Reshaping a nanobody against a C_GCAxxG_C_C family protein

The starting design is a 120-residue nanobody that sets all three CDRs against a patch of helices and loops on its target, a C_GCAxxG_C_C family protein from Bacillota. All structures and outcomes here come from a structural model and are plausible but untested predictions.

Target: MSRADIAKENFLKGYTCAQAVLLAFSDLTHADEETAKKISLPFGGGTGRLRLTCGSLSGAVMALGLLFSDTKTDPENKREVYAAVQELAARFKAENGSLICGELLTGAHLKADTAAAPEARTAEYYKKRPCPELVYSAAKILEEYLEEKGIAD

Starting nanobody: QVQLQESGGGLVQPGGSLRLSCAASGSSSRFFLMGWYRQDPGKGRELVALIFIGGATKYAGSVKGRFTISRDNAKNTVYLEMSSLKPEDTAVYYCNAKKFAGPSDYDDFWGQGTQVTVSS

This is the structural model for those sequences.
Amino acid sequence: MSRADIAKENFLKGYTCAQAVLLAFSDLTHADEETAKKISLPFGGGTGRLRLTCGSLSGAVMALGLLFSDTKTDPENKREVYAAVQELAARFKAENGSLICGELLTGAHLKADTAAAPEARTAEYYKKRPCPELVYSAAKILEEYLEEKGIAD
Amino acid sequence: QVQLQESGGGLVQPGGSLRLSCAASGSSSRFFLMGWYRQDPGKGRELVALIFIGGATKYAGSVKGRFTISRDNAKNTVYLEMSSLKPEDTAVYYCNAKKFAGPSDYDDFWGQGTQVTVSS
């Protein structure tokens, strides 16, 4: 089962889109699972329902950061990581039309509500939302990117 | 030009320990991934352990719990601490390092290999 499938399953179990994608790469990142869930939770709903950067993409960027970021500040590593983020974002935008949660929701004829209270995770929620497919897309893009960098299972 | 220089191989009795080192030279940038592979005669190279520049590690199942990979990013050096060595760990061990080359590509560098022999 691909990490894209795992990410989509995670989202369907109720995780936020950022959590869903980040946790799908736990076998590579080895991030403490509880820490990963805590740090990624606020990036759901395009960062706390502010409807900014898609949480699926944010989750992929978090996984990328855990693998490719040096803890010592180094201008070259920073440049390389930023270029990698831009590449993931470009692929995500090409596939899905936007990086922005609000734009992705309105493109699916949904209101991009910013109230802090989360929406109920009903069968109808999952059928109408682009988010399960966005989660799948972000995880697939990262998995393909890693394979292109010579990182195989 | 990037060069990888391995050291620390040799002959050891079962249950013994060895420490492999691999220093990279000739690169102005760091490697996003460094690792160790091993090869039996007539077979392809098999993964032993990987370490990302961020510190995340991956191990082959056969060495998990016995081998520890680490790296010093400032020195562009990767290490493999091998303990509880078994005859089946006998192989040529190769250092590998990967560097970003473009959006869809990477530069791949290999050491010359160092022999590890575990025998009574």

Numbering is sequential along each chain and follows no antibody scheme. The binder's Phe32, Phe52, Ile53 and Phe100 gather around target Phe68. CDR1 reaches target Asp70 and Glu76, CDR2 lies along target Leu67 and His30, and CDR3 covers the target's Glu148 to Gly150. This design is the first running best.

The first mutant is Ser29Asn + Tyr106Ser. In CDR1, Ser29 rests against target Glu76, while Tyr106 in CDR3 lies across target Glu148, Lys149 and Gly150. Computed binding goes down, and neither replacement is kept. Asn29 finds no lasting partner and Ser106 only grazes Glu148 and Lys149, so either loss could be responsible.

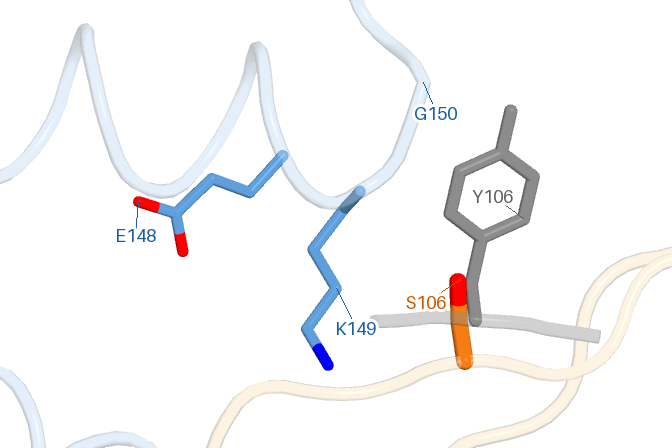
Tyr106Ser beside target Glu148, Lys149 and Gly150, with the old side chain gray, the new one orange and target residues blue. Each close-up shows one of several predicted models, with close polar atoms joined by dashes; the discussion ignores those that don't recur across predictions.

Thr57Gln changes a CDR2 residue whose backbone hydrogen-bonds to target His30. Predicted binding is essentially unchanged, so Thr57 stays. Glutamine makes the same bond, as one might expect of a contact that does not use the side chain.

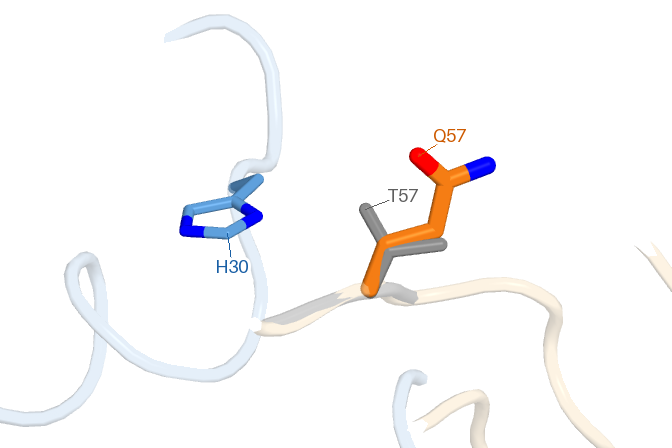
Thr57Gln next to target His30.

In Arg30Lys + Gly54Ser, the original CDR1 arginine forms a salt bridge with target Asp70, and the CDR2 glycine shares a backbone hydrogen bond with target Leu67. This mutant is expected to be a stronger binder and becomes the running best. Lys30 bridges to both Asp70 and Asp74 of the target. Ser54 keeps the backbone bond, nestles against Leu67 and adds hydrogen bonds from its hydroxyl to the main chain of target Leu66 and Leu67. Both gains look useful, but their shares cannot be separated.

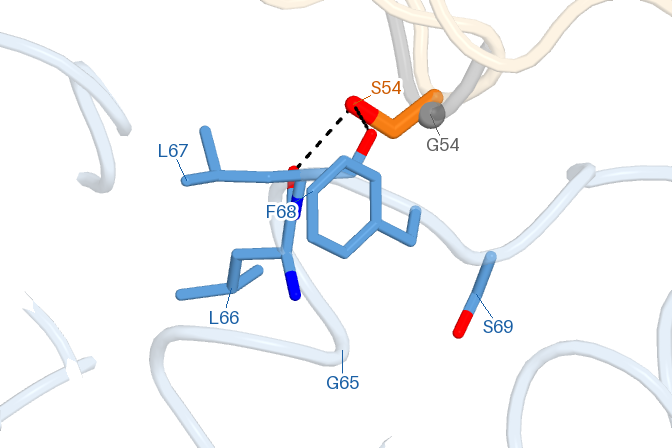
Gly54Ser against the target stretch from Gly65 to Ser69.

Next comes Ile53Asn, at a CDR2 position that leans on target Phe68 and Asp70. Computed binding falls sharply, and Ile53 is retained. The nanobody can no longer be placed reliably, so there are no new contacts to read. A short polar amide is probably a poor cover for the Phe68 ring.

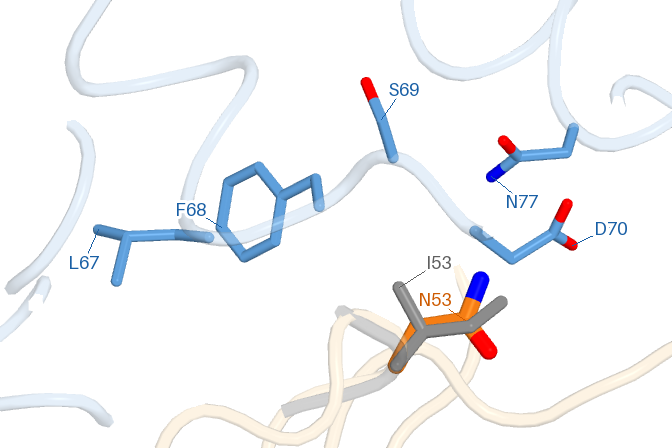
Ile53Asn with target Leu67 to Asp70 and Asn77.

Tyr106Lys puts a flexible cation in place of the ring lying over target Glu148, Lys149 and Gly150. The replacement is computed to be strongly unfavorable and is dropped. Lys106 holds no stable contact, even with Glu148, and the binder's Ser54, Lys58 and Asn73 each lose a hydrogen bond to the target. The ring may therefore help seat the whole nanobody.

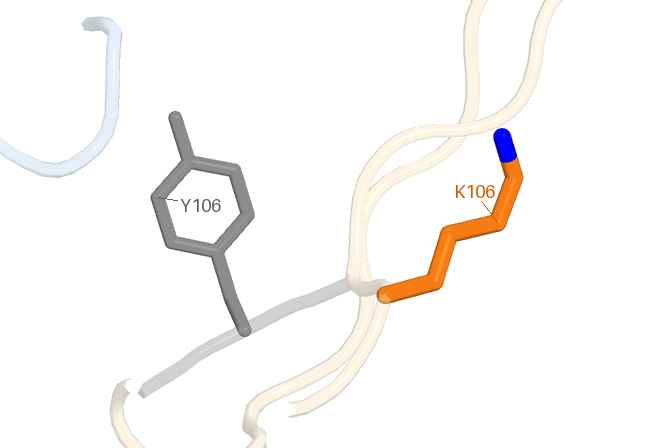
Tyr106Lys, with the old binder laid onto the new pose and no target residue near enough to draw.

Phe52Leu alters the CDR2 side chain that meets target Leu67, Phe68 and Ile151. The result is expected to be a weaker binder, and the running best stands. Leucine reaches the same residues, but binder Ser54 loses its backbone bond to Leu67, while binder Ser104 gains a hydrogen bond to target Glu87. The smaller side chain likely fills this hydrophobic patch less well.

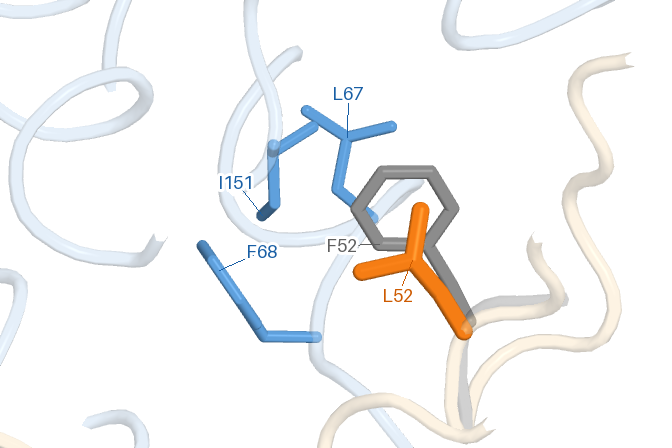
Phe52Leu among target Leu67, Phe68 and Ile151.

Ser28Ala + Phe52Tyr changes that same ring together with a CDR1 serine that just brushes target Glu76. The pair is computed to be unfavorable and is not carried forward. Ala28 has no persistent contact, and Tyr52 keeps the phenylalanine's neighbors. A hydroxyl may be unwelcome in that nonpolar setting, though the alanine could also contribute.

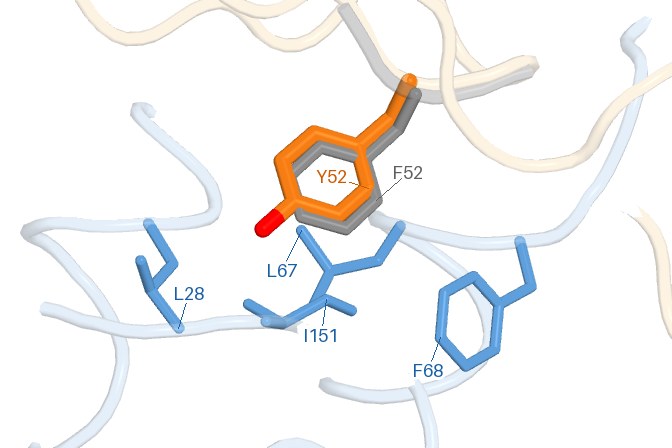
Phe52Tyr with target Leu28, Leu67, Phe68 and Ile151.

Gly102Ile adds a branched side chain to CDR3, where the glycine of the running best lightly touches target Lys149. Computed binding drops steeply, so glycine remains. Ile102 makes no lasting contact with the target. Losing so light a touch hardly explains the result; perhaps the loop needs a backbone shape that glycine adopts easily.

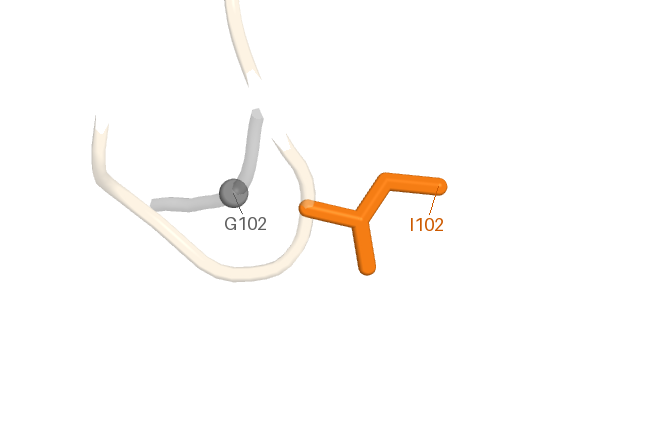
Gly102Ile, with no target residue close enough to be shown.

In Phe52Ile + Pro103Tyr, the ring against target Leu67, Phe68 and Ile151 is replaced along with a CDR3 proline that skims target Glu87, Tyr145 and Lys149. This is expected to be a much weaker binder and is set aside. No dependable binding arrangement emerges. Poorer hydrophobic fit, a loosened CDR3 or both could be the cause.

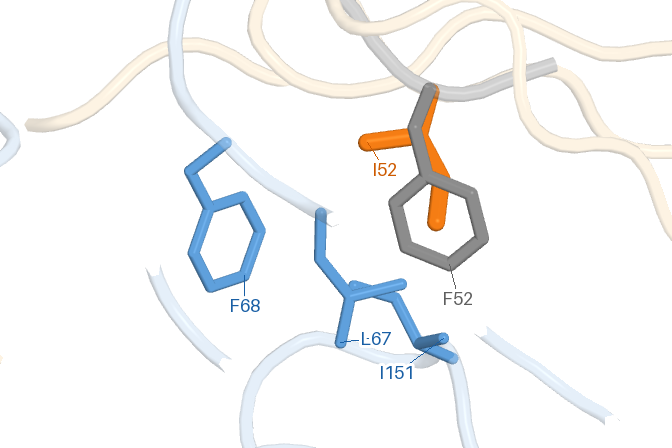
Phe52Ile beside target Leu67, Phe68 and Ile151.

Ile53Arg brings a positive charge to the position resting on target Phe68 and Asp70. Computed binding goes down, and isoleucine stays. Arg53 forms salt bridges with target Asp70, Asp74 and Glu80 and contacts Asn77, but it leaves Phe68. Binder Lys30 also loses its bridge to Asp70, and binder Lys58 its hydrogen bond to target Ala152. Taken with the asparagine result, this suggests that nonpolar contact with Phe68 is worth more here than added polar interactions.

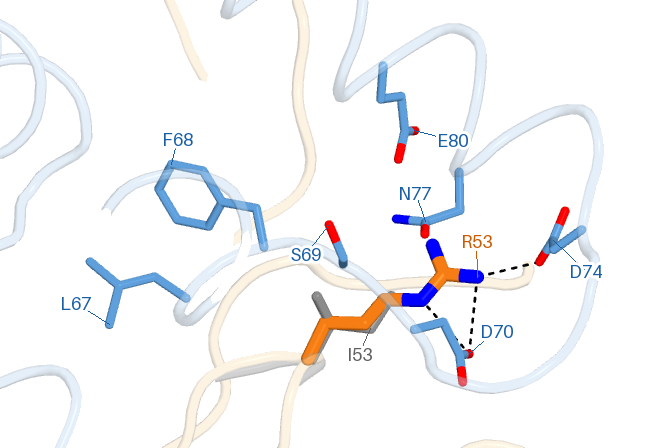
Ile53Arg with target residues including Phe68, Asp70, Asp74, Asn77 and Glu80.

Lys30Glu reverses the charge that pairs with target Asp70 and Asp74. It is computed to be unfavorable, leaving Lys30 in place. Glu30 sits near Asp70 with the salt bridges gone, and the binder's Ser54, Lys58 and Asn73 each give up a hydrogen bond. Repulsion from the acidic loop is the likely reason.

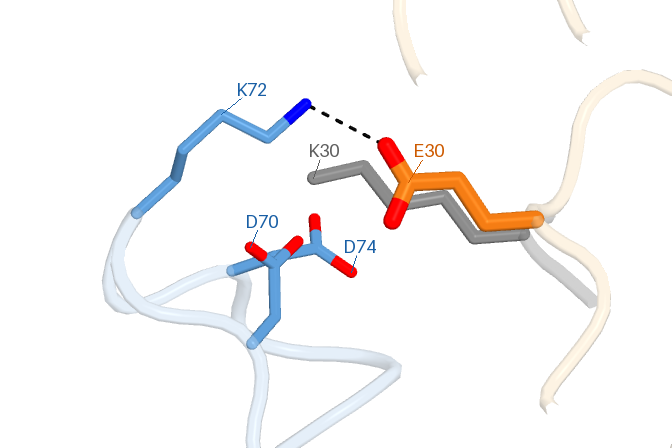
Lys30Glu near target Asp70, Lys72 and Asp74.

With Ser54Arg, a long side chain replaces the serine bonded to the main chain of target Leu66 and Leu67. A far weaker binder is expected, and Ser54 is kept. The model cannot settle on a trustworthy complex, probably because arginine has no room where the two backbones approach so closely.

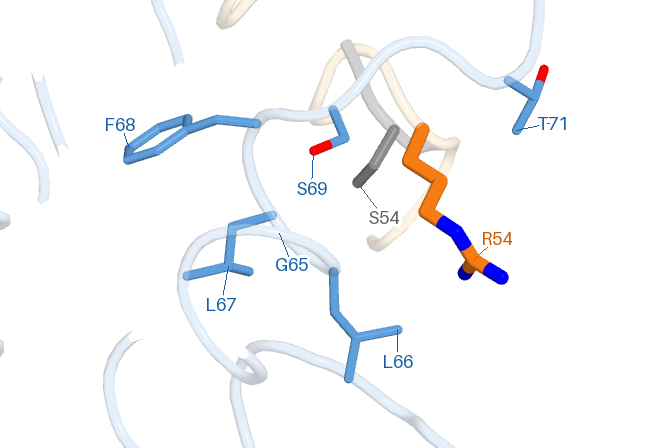
Ser54Arg with target Gly65 to Ser69 and Thr71.

Ala56Phe enlarges a CDR2 residue in glancing contact with target Leu28, Thr29, Leu66 and Leu67. Computed binding goes down a long way, and the running best is unchanged. The nanobody's placement is again uncertain. The alanine's light contacts may mark a narrow gap that cannot take a ring.

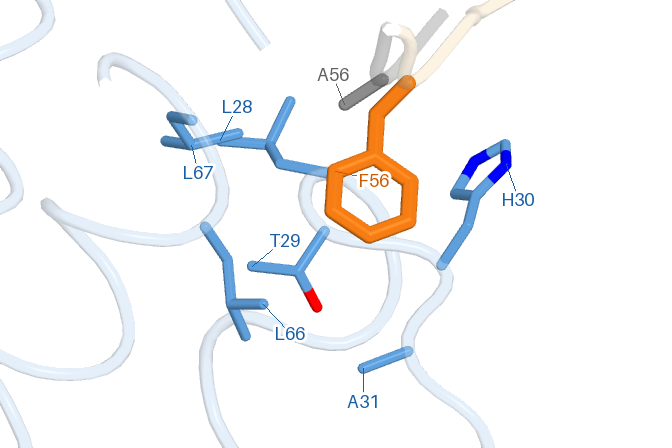
Ala56Phe with target Leu28 to Ala31, Leu66 and Leu67.

Phe32Tyr adds a hydroxyl to the CDR1 ring lying against target Phe68 and Lys149. Computed binding goes up, and Tyr32 joins Lys30 and Ser54 in the running best. The ring keeps both contacts and now hydrogen-bonds to the Lys149 backbone. Binder Pro103 also settles against target Glu87 and makes a backbone hydrogen bond to target Tyr145, although Ser54 loses its backbone-to-backbone bond with Leu67. The hydroxyl probably helps because it finds a partner at no cost to the packing.

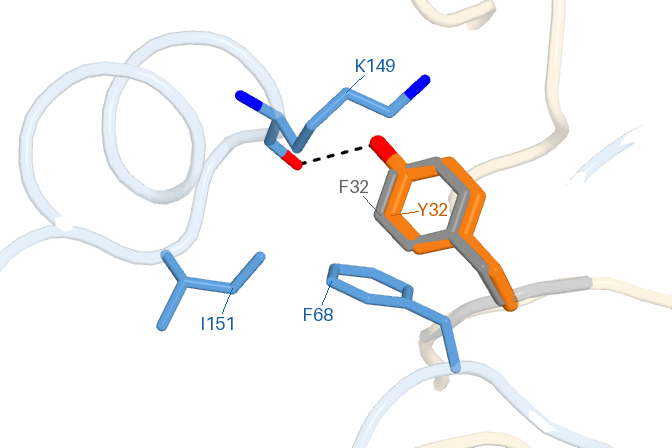
Phe32Tyr beside target Phe68, Lys149 and Ile151.

Ser54Thr adds a methyl group to the serine whose hydroxyl binds the backbone of target Leu66 and Leu67. It is computed to be highly unfavorable and is discarded. Thr54 keeps those bonds and presses on the whole target stretch from Leu66 to Ser69, while binder Lys30 loses its bridge to target Asp74. The contacts do not readily explain so large a fall, but the extra ones may reflect crowding, which would also fit the arginine result.

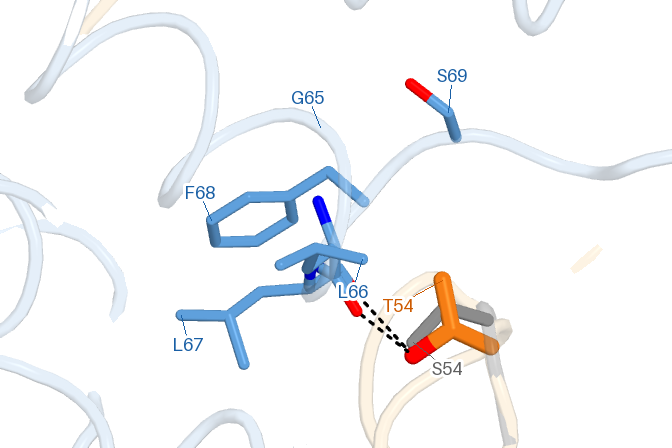
Ser54Thr along target Gly65 to Ser69.

Ser104Arg lengthens a CDR3 residue that sits loosely by target Glu87, Arg91, Tyr145, Glu148 and Lys149. The replacement is computed to be favorable and enters the running best. Arg104 lies against Arg91 and Glu148 and forms a salt bridge with the latter. Elsewhere, binder Ser54 recovers its backbone bond to Leu67, and Pro103 loses its bond to Tyr145. The new bridge and packing apparently outweigh the nearby positive charge of Arg91.

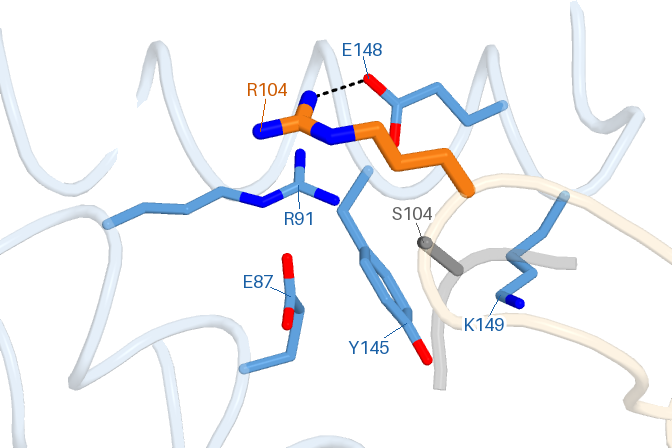
Ser104Arg among target Glu87, Arg91, Tyr145, Glu148 and Lys149.

Arg104Thr + Tyr106Thr exchanges both the arginine paired with target Glu148 and the ring covering Glu148 to Gly150. The mutant is expected to be a weaker binder, so neither replacement is adopted. Thr104 contacts target Glu87 instead, and Thr106 has only a faint touch on Glu148 and Lys149. Both threonines seem too short to do their predecessors' work, though their separate costs are unknown.

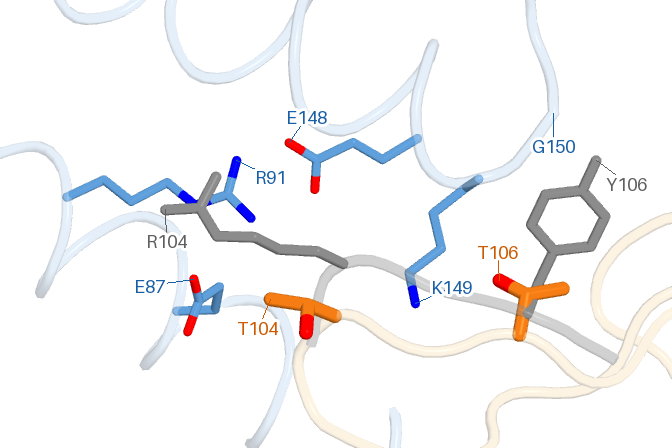
Arg104Thr + Tyr106Thr with target Glu87, Arg91 and Glu148 to Gly150.

The best design overall carries Arg30Lys + Phe32Tyr + Gly54Ser + Ser104Arg. It is expected to be a much stronger binder than the starting nanobody, and its interface is predicted with confidence.

Final nanobody: QVQLQESGGGLVQPGGSLRLSCAASGSSSKFYLMGWYRQDPGKGRELVALIFISGATKYAGSVKGRFTISRDNAKNTVYLEMSSLKPEDTAVYYCNAKKFAGPRDYDDFWGQGTQVTVSS

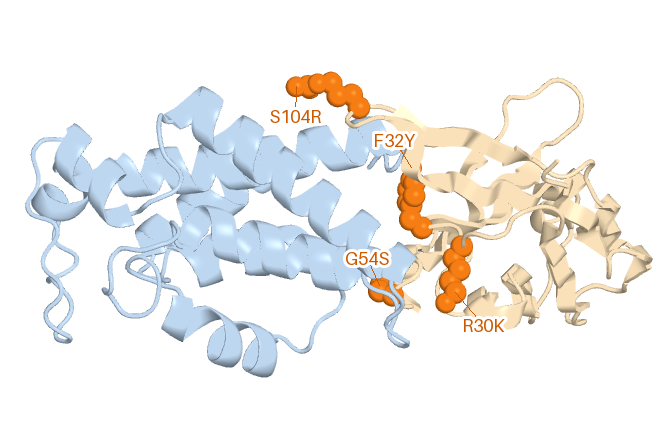
The whole final complex, with the target pale blue, the binder pale orange and side chains that differ from the start as orange spheres.

For this target, the predictions favor a hydrophobic center over its Leu67, Phe68 and Ile151, supplied by the binder's Tyr32, Phe52 and Ile53, with Leu33 and Phe100 in contact but untested. Around that center they favor a positive residue at binder position 30 for target Asp70 and Asp74, arginine at 104 for target Glu148, and tyrosine at 106 across target Glu148 to Gly150. Hydroxyls seem to suit places where they reach the target's backbone without crowding it, as with Tyr32 and probably Ser54.

The predictions disfavor added bulk at binder positions 54, 56 and 102, a negative charge at 30, polar or charged residues at 53, and giving up Phe52 or Tyr106. Extra salt bridges or contacts appear worthwhile only when they leave the hydrophobic center and the close fit of CDR2 intact.